Substitutions in a minibinder against a DUF3887 domain-containing protein

Target, a DUF3887 domain-containing protein from Alcaligenaceae: MNFLRNAILGLLMAGTLHGAPVLAADAAAIEAENQAIKSLLTAIENKDYQQFVEPGTSDFAKLDPAQFQAVAEQIGPRLHAGYQVQRLGDYRQQRYVFSLWKISFKDGGDELVGTLNLQDGKVGGFVLR

Starting minibinder, 63 residues: SKIIFLPFAFEVDSKEEAYELAIDVLKANGIEFSDELKKSFEKNLEKNDDGSYSAFLPAVEEQ

In silico complex, binder last:
């Protein structure tokens, strides 16, 4: 039994080594997205506009604080009660890549979809629906 | 009712590209490019020193 498991691990390790730079770059990009999503949702939960725009580009801070506050009032309590995120995939419009995130709430109510754009590691866009 | 929150700041090479991207992002999210949103978008459309354009789609409240 051990030789079959070792052979599978060996094959995966060999395949991983050949694609390691690409896989590492993909993993780093997804980790940056994970950190951004956590920061953005935490800021909404805290109803903290400055925390929300801090990971973003300077242009992202053009967001009206009153519009942010309205959304935070609507969904902040649901986030505070507990939530999880799951990456669904990504797509491109022109040169901009958007990752899609399912947000599930412990209250069992309707889920949301977050759409995230990063520009040089900073948040350029975040859509909730 | 659904929550709509759509801050997206971006740079493109022309005004035409700015409108095209704005329309595509709004369409992908099932959002109408209303006259009010279009006015705000146009107000925030700025030409940069290098000839590119900075654009911003503001947050939108659900109707």

The binder lays its first strand alongside a target strand, making backbone hydrogen bonds to the target's G124, F126 and L128. On one face, binder F5 and P7 meet a hydrophobic patch that includes target F52, F60, L63 and V71. On the other, binder F8, F10 and the first helix cover the target's sheet around Y91, Q93, Y96 and F98. The target's charged D59, K62 and R129 also lie at the site.

All structures and outcomes here are computed predictions, with no binding measurements behind them. Each step makes a substitution in the parent sequence, meaning the best binder so far, and is compared with that parent.

Step 1 is A9F, and against the target this variant is predicted to perform worse than the parent sequence. Binder A9 rests against target D59 while its backbone bonds to target Q119 and G124. Phenylalanine keeps all of that and also reaches target F60 and K62, but binder F56 loses its contact with K62. The ring may be crowding a spot that suits a small residue.

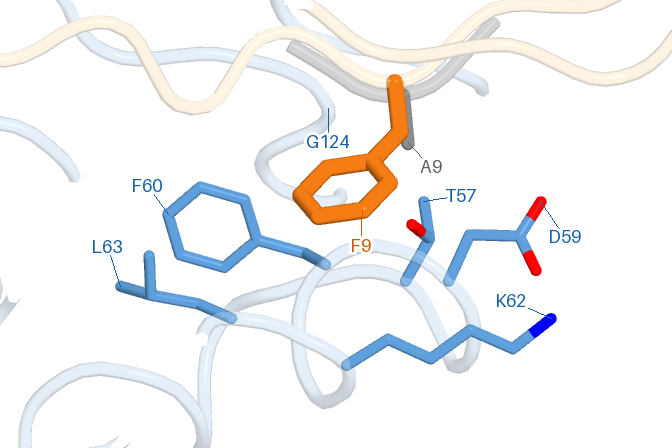
A9F near target D59, F60 and K62, with the old side chain in gray, the new one in orange and target residues in blue. Throughout, dashed lines are the polar contacts of just the one model drawn; only those that persist from model to model count as bonds in the text.

Step 2 is G30Q, after which the computed affinity is about the same. The loop glycine only grazes target R129, whereas glutamine lies against it and forms a hydrogen bond. A flexible polar side chain gives up both water and freedom of movement to make such a bond, which could cancel the gain. The glycine stays.

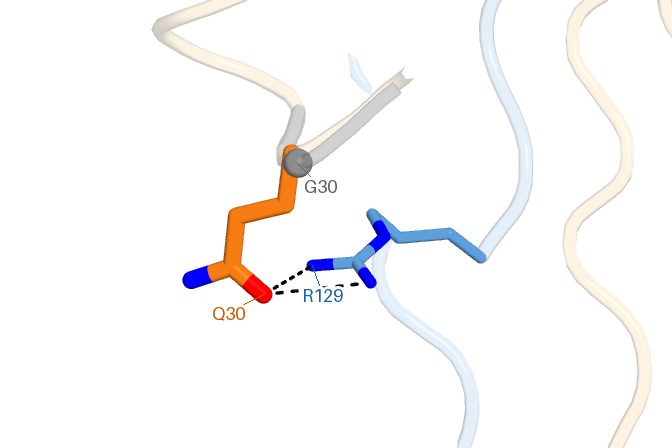
G30Q in a binder loop, shown with target R129.

In step 3, with F5M present, the binder's hold on the target is expected to stay about level. Binder F5 sits among target F52, L63, F68, V71 and L128 and pairs with the L128 backbone. The modelled methionine gives these up and touches target V127 instead. The contacts don't explain why that costs so little, and the substitution is not kept.

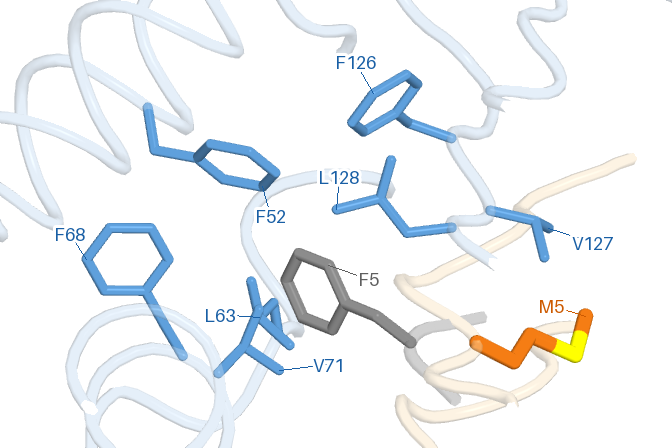
F5M with target F52, L63, V71, V127 and L128.

Step 4 is F8P, and my reading of the prediction is that it weakens binding greatly. Binder F8, in the middle of the pairing strand, lies against target Y96, F98, N117 and G125. The proline variant has no reliable bound arrangement. Proline removes the ring and the backbone NH and restricts the chain's shape, so packing and strand geometry may both suffer.

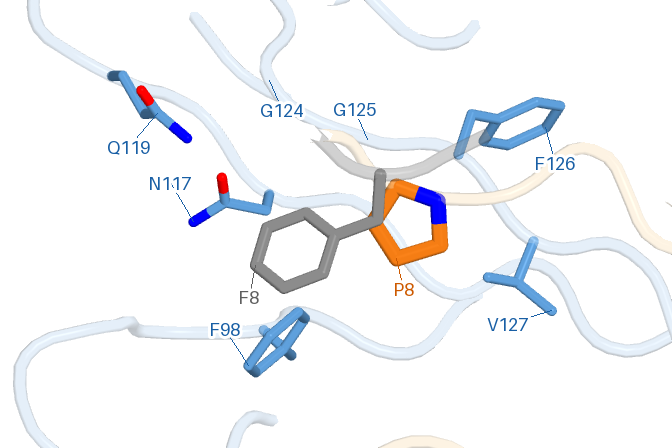
F8P with target F98, N117 and G125.

Step 5 is F8Y, which, modelled with the target, appears to be a far weaker binder. Only a hydroxyl is added, yet the binder can no longer be placed with confidence. One plausible reason is that the space by target Y96, F98 and N117 has no room or hydrogen-bond partner for a polar group at the ring's tip.

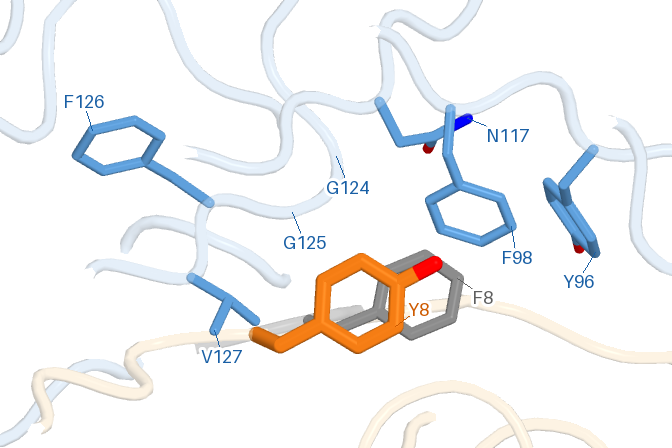
F8Y alongside target Y96, F98 and N117.

In step 6, the A9L variant is predicted to do worse against the target than the parent sequence. Its docking is uncertain, so I can't say whether alanine's backbone bonds to target Q119 and G124 survive. With both leucine and phenylalanine falling short, the likely lesson is that space beside target D59 is limited.

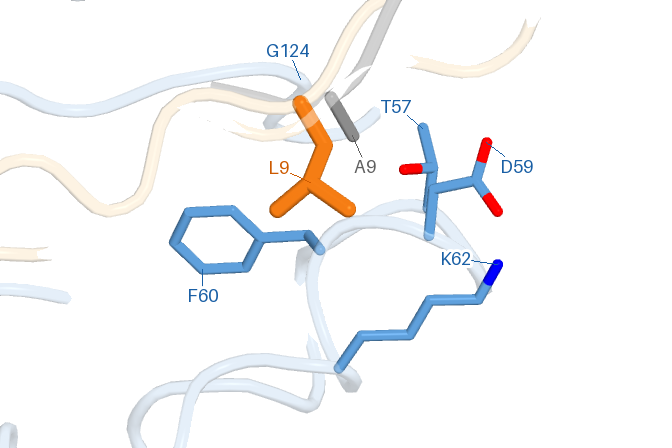
A9L near target D59, F60, K62 and G124.

After F8L in step 7, the predicted affinity is lower. Leucine still touches target F98 and G125 but loses the contacts that phenylalanine makes with target Y96 and N117. A shorter, branched side chain seems unable to cover this stretch of sheet as a flat ring does.

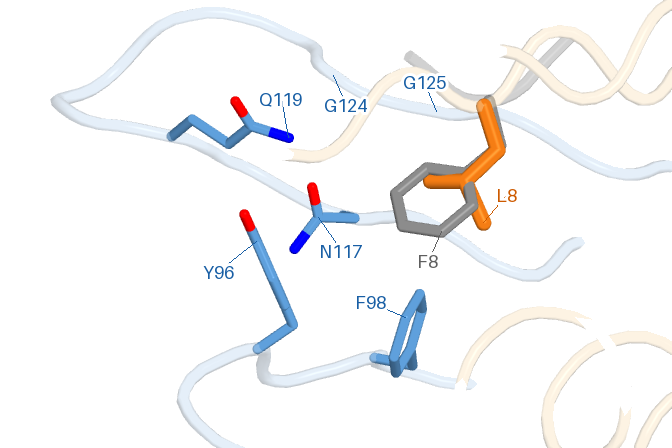
F8L with target Y96, F98, N117 and G125.

Step 8 brings in F8M, and the binder's hold is expected to loosen. Methionine keeps target F98 and G125 and adds V127, while binder S54 gains a hydrogen bond to target D59. Like leucine, though, it misses target Y96 and N117, which suggests that hydrophobicity alone is not enough here. The starting design is still the parent.

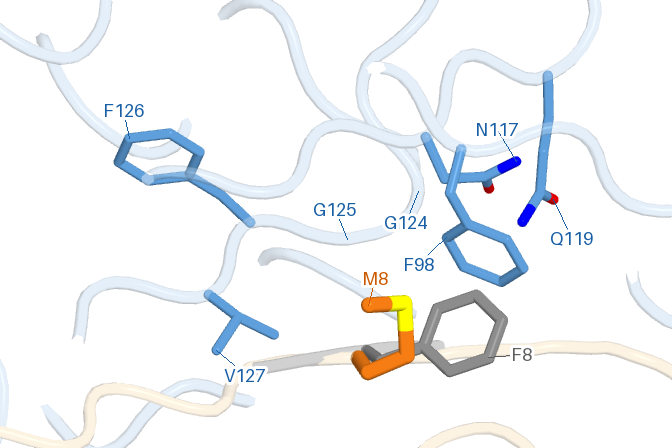
F8M beside target F98, G125 and V127.

Step 9 is P7A, and going by the prediction it strengthens binding by a large margin. Alanine gives up proline's packing against target F60 and L63 but keeps the backbone bond to target F126. Nearby, binder I4 now pairs with the backbone of target L128 and nestles against L112 and L128. Binder K2 is no longer close to the like-charged target R129, and binder I3 leaves target Q74 and I75.

My inference is that replacing proline restores a backbone NH and lets the strand lie more regularly along the target. The I4 backbone bond is probably not the whole story, since it also appears with A9F. The P7A variant becomes the parent sequence.

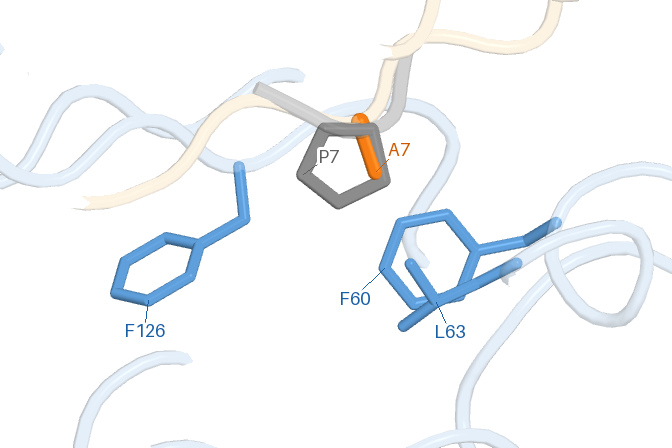
P7A with target F60, L63 and F126.

In step 10, the E11T variant is computed to perform on par with the new parent. Threonine removes a negative charge near target D59 and preserves the backbone hydrogen bonds to target R95 and Y96. The apparent repulsion probably costs little, perhaps because water screens it, and E11 stays.

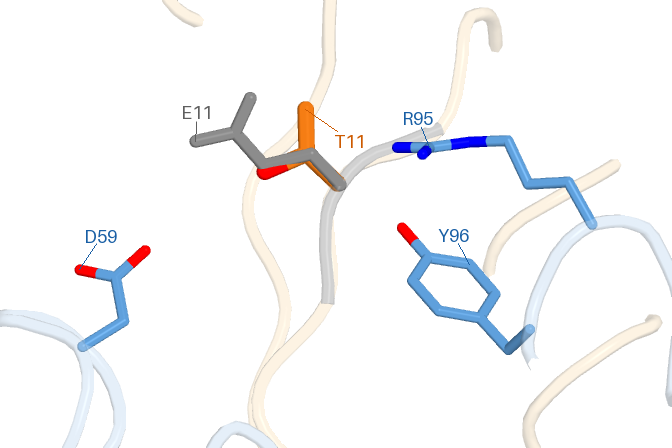
E11T near target D59, R95 and Y96.

Step 11 is F5W, after which the modelled affinity is lower. In the current parent, binder F5 contacts target F52, L63, V71 and F126. Tryptophan loses F126, adds target I44, F68 and L128, and keeps the backbone pairing. Touching more residues need not mean fitting better, and the larger ring may strain this pocket.

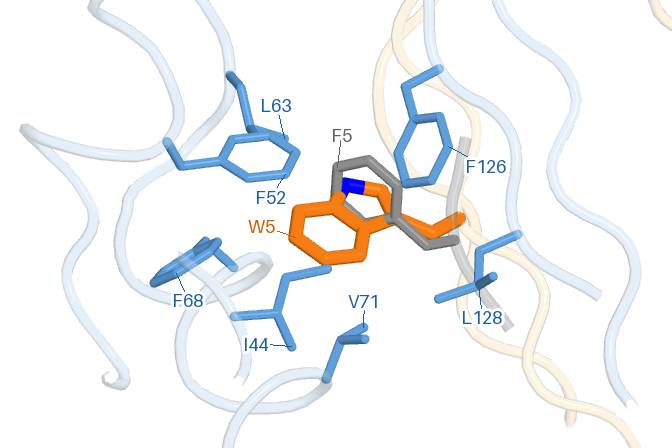
F5W among target I44, F52, L63, F68 and V71.

With F5L in step 12, the binder's grip is predicted to stay much the same. Leucine reaches the same target residues as phenylalanine, F52, L63, V71 and F126, and retains the backbone bond to target L128. This pocket therefore seems to accept a moderately sized hydrophobe without needing a ring. With no clear gain, F5 is retained.

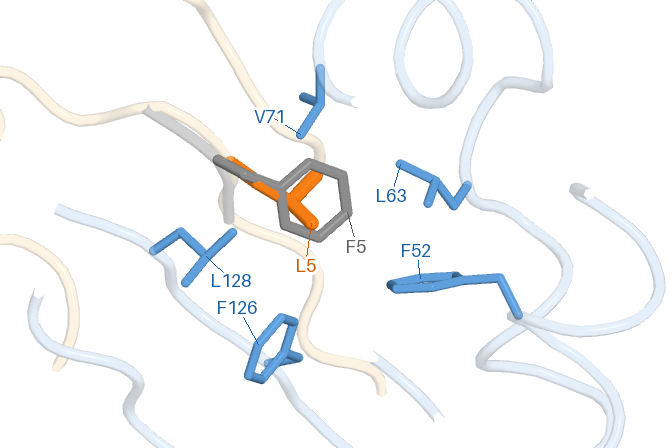
F5L among target F52, L63, V71 and F126.

Step 13 is E46Q, and I take the prediction to mean that binding is essentially unchanged. E46, on the binder's second strand, forms a salt bridge with target K62, while glutamine finds no lasting partner. The bridge appears to be worth little, as is common for charge pairs that compete with water. The parent keeps E46.

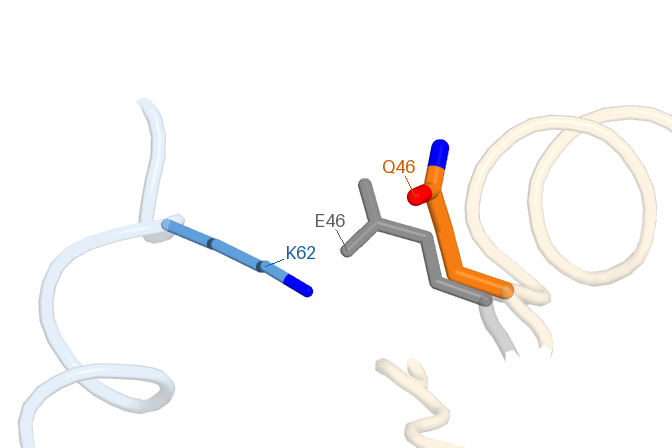
E46Q shown with target K62.

Step 14 is E11D, and the modelled variant seems no different as a binder. Aspartate is shorter but still puts a negative charge near target D59, and the backbone bonds to target R95 and Y96 persist. Together with E11T, this suggests that the position works mainly through its backbone. The parent is unchanged.

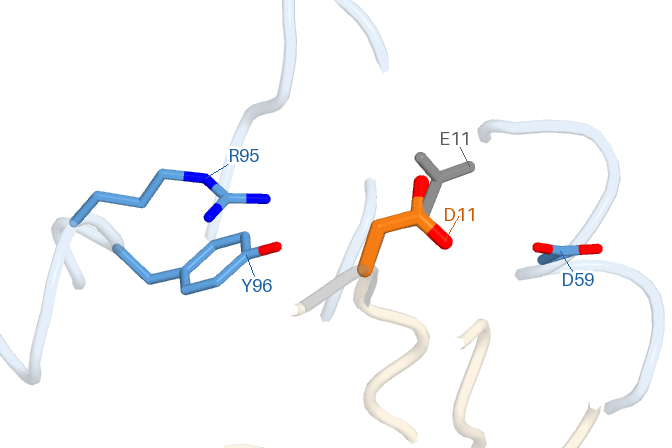
E11D beside target D59, R95 and Y96.

In step 15, the F5H variant is predicted to perform far worse than the parent sequence. Histidine keeps target L63 and V71 but loses F52, F126 and the backbone bond to L128. Methionine also loses that bond, in the earlier parent, at little cost, so the likelier problem is putting a polar ring in a greasy pocket.

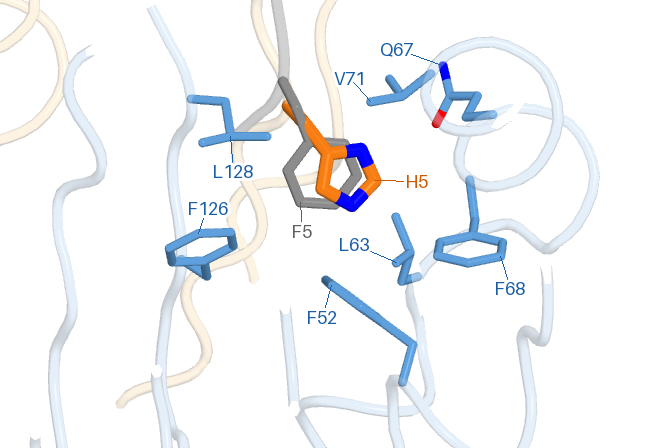
F5H with target F52, L63, V71 and L128.

After F10I in step 16, the computed affinity is far lower. Binder F10 leans on target Y96 toward the end of the pairing strand, and the isoleucine variant yields no trustworthy complex to compare. The aromatic contact may matter, or the ring may support the binder's own fold. The contacts can't separate those possibilities.

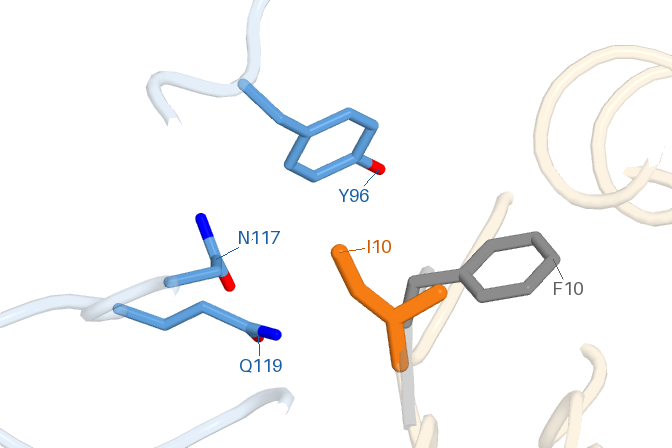
F10I near target Y96, N117 and Q119.

Step 17 introduces N29E, and the binder's hold is expected to tighten. In the parent, N29 on the binder's first helix only brushes target Y91, V127 and R129. Glutamate settles against target Y91 and T115, hydrogen bonds to both, and forms a salt bridge with target R129. Its extra length and negative charge seem well matched to this cluster of hydroxyls beside an arginine. N29E joins P7A in the parent sequence.

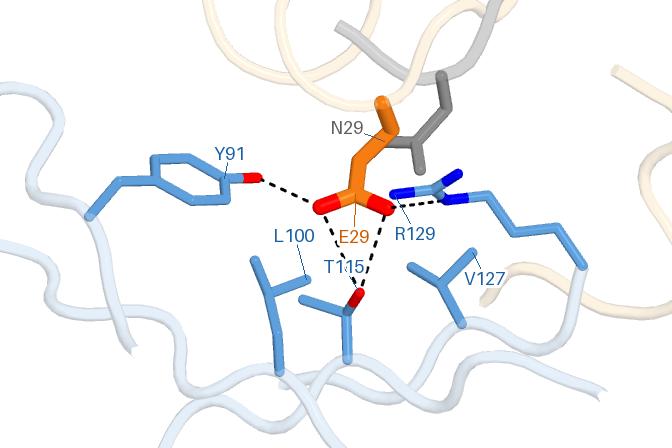
N29E with target Y91, T115 and R129.

Step 18 is E29H, which I expect from the modelling to weaken binding sharply. Histidine lies against target V127 and R129 but loses the salt bridge and the hydrogen bonds to target Y91 and T115. Binder D24 and V25 also lose touch with target Q93. This supports the idea that the carboxylate anchors this part of the helix, and E29 stays.

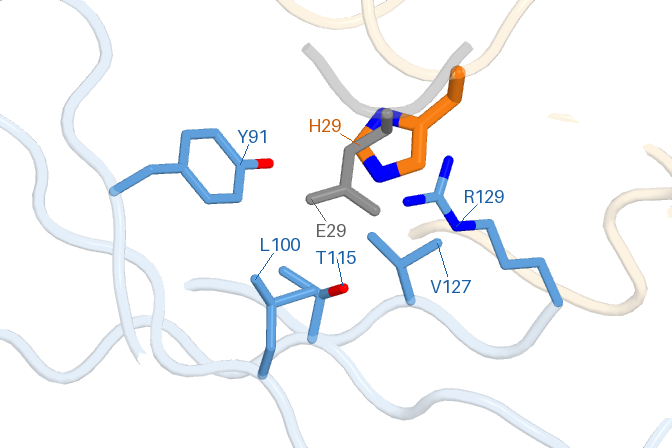
E29H with target Y91, T115, V127 and R129.

The best design overall is P7A+N29E, which has a confidently modelled interface and is predicted to bind far better than the starting design.

Final sequence: SKIIFLAFAFEVDSKEEAYELAIDVLKAEGIEFSDELKKSFEKNLEKNDDGSYSAFLPAVEEQ

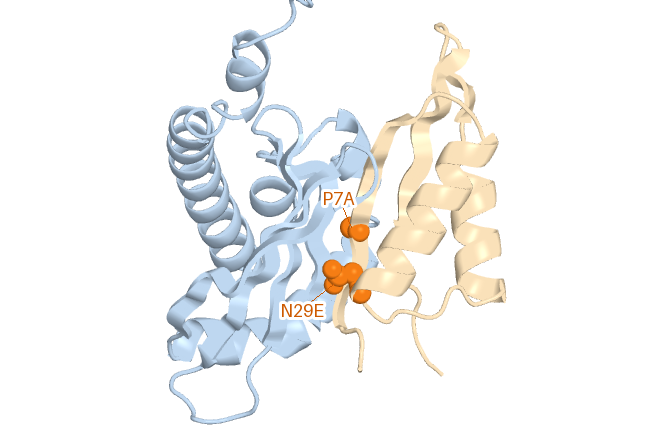
The whole complex, with the target in pale blue, the binder in pale orange and the side chains changed by P7A+N29E as orange spheres.

For this target, the predictions favor a proline-free binder strand that pairs with the backbone of target G124, F126 and L128. Along that strand they favor alanine at binder positions 7 and 9, with the bulkier leucine and phenylalanine best avoided at 9. Phenylalanine is preferred at 8, where even tyrosine does much worse, and at 10, though only isoleucine is compared there. Position 5 suits a medium-sized hydrophobe such as phenylalanine, leucine or methionine, while tryptophan and especially histidine are disfavored.

On the binder's helix, the predictions favor glutamate at 29 over asparagine or histidine, apparently because it engages target Y91, T115 and R129 together. The substitutions tried at binder positions 11, 30 and 46 make little difference. The modelled interface seems to rest on regular strand pairing, well-fitted hydrophobic side chains on both faces of that strand, and a carboxylate reaching from the helix to the target's polar cluster.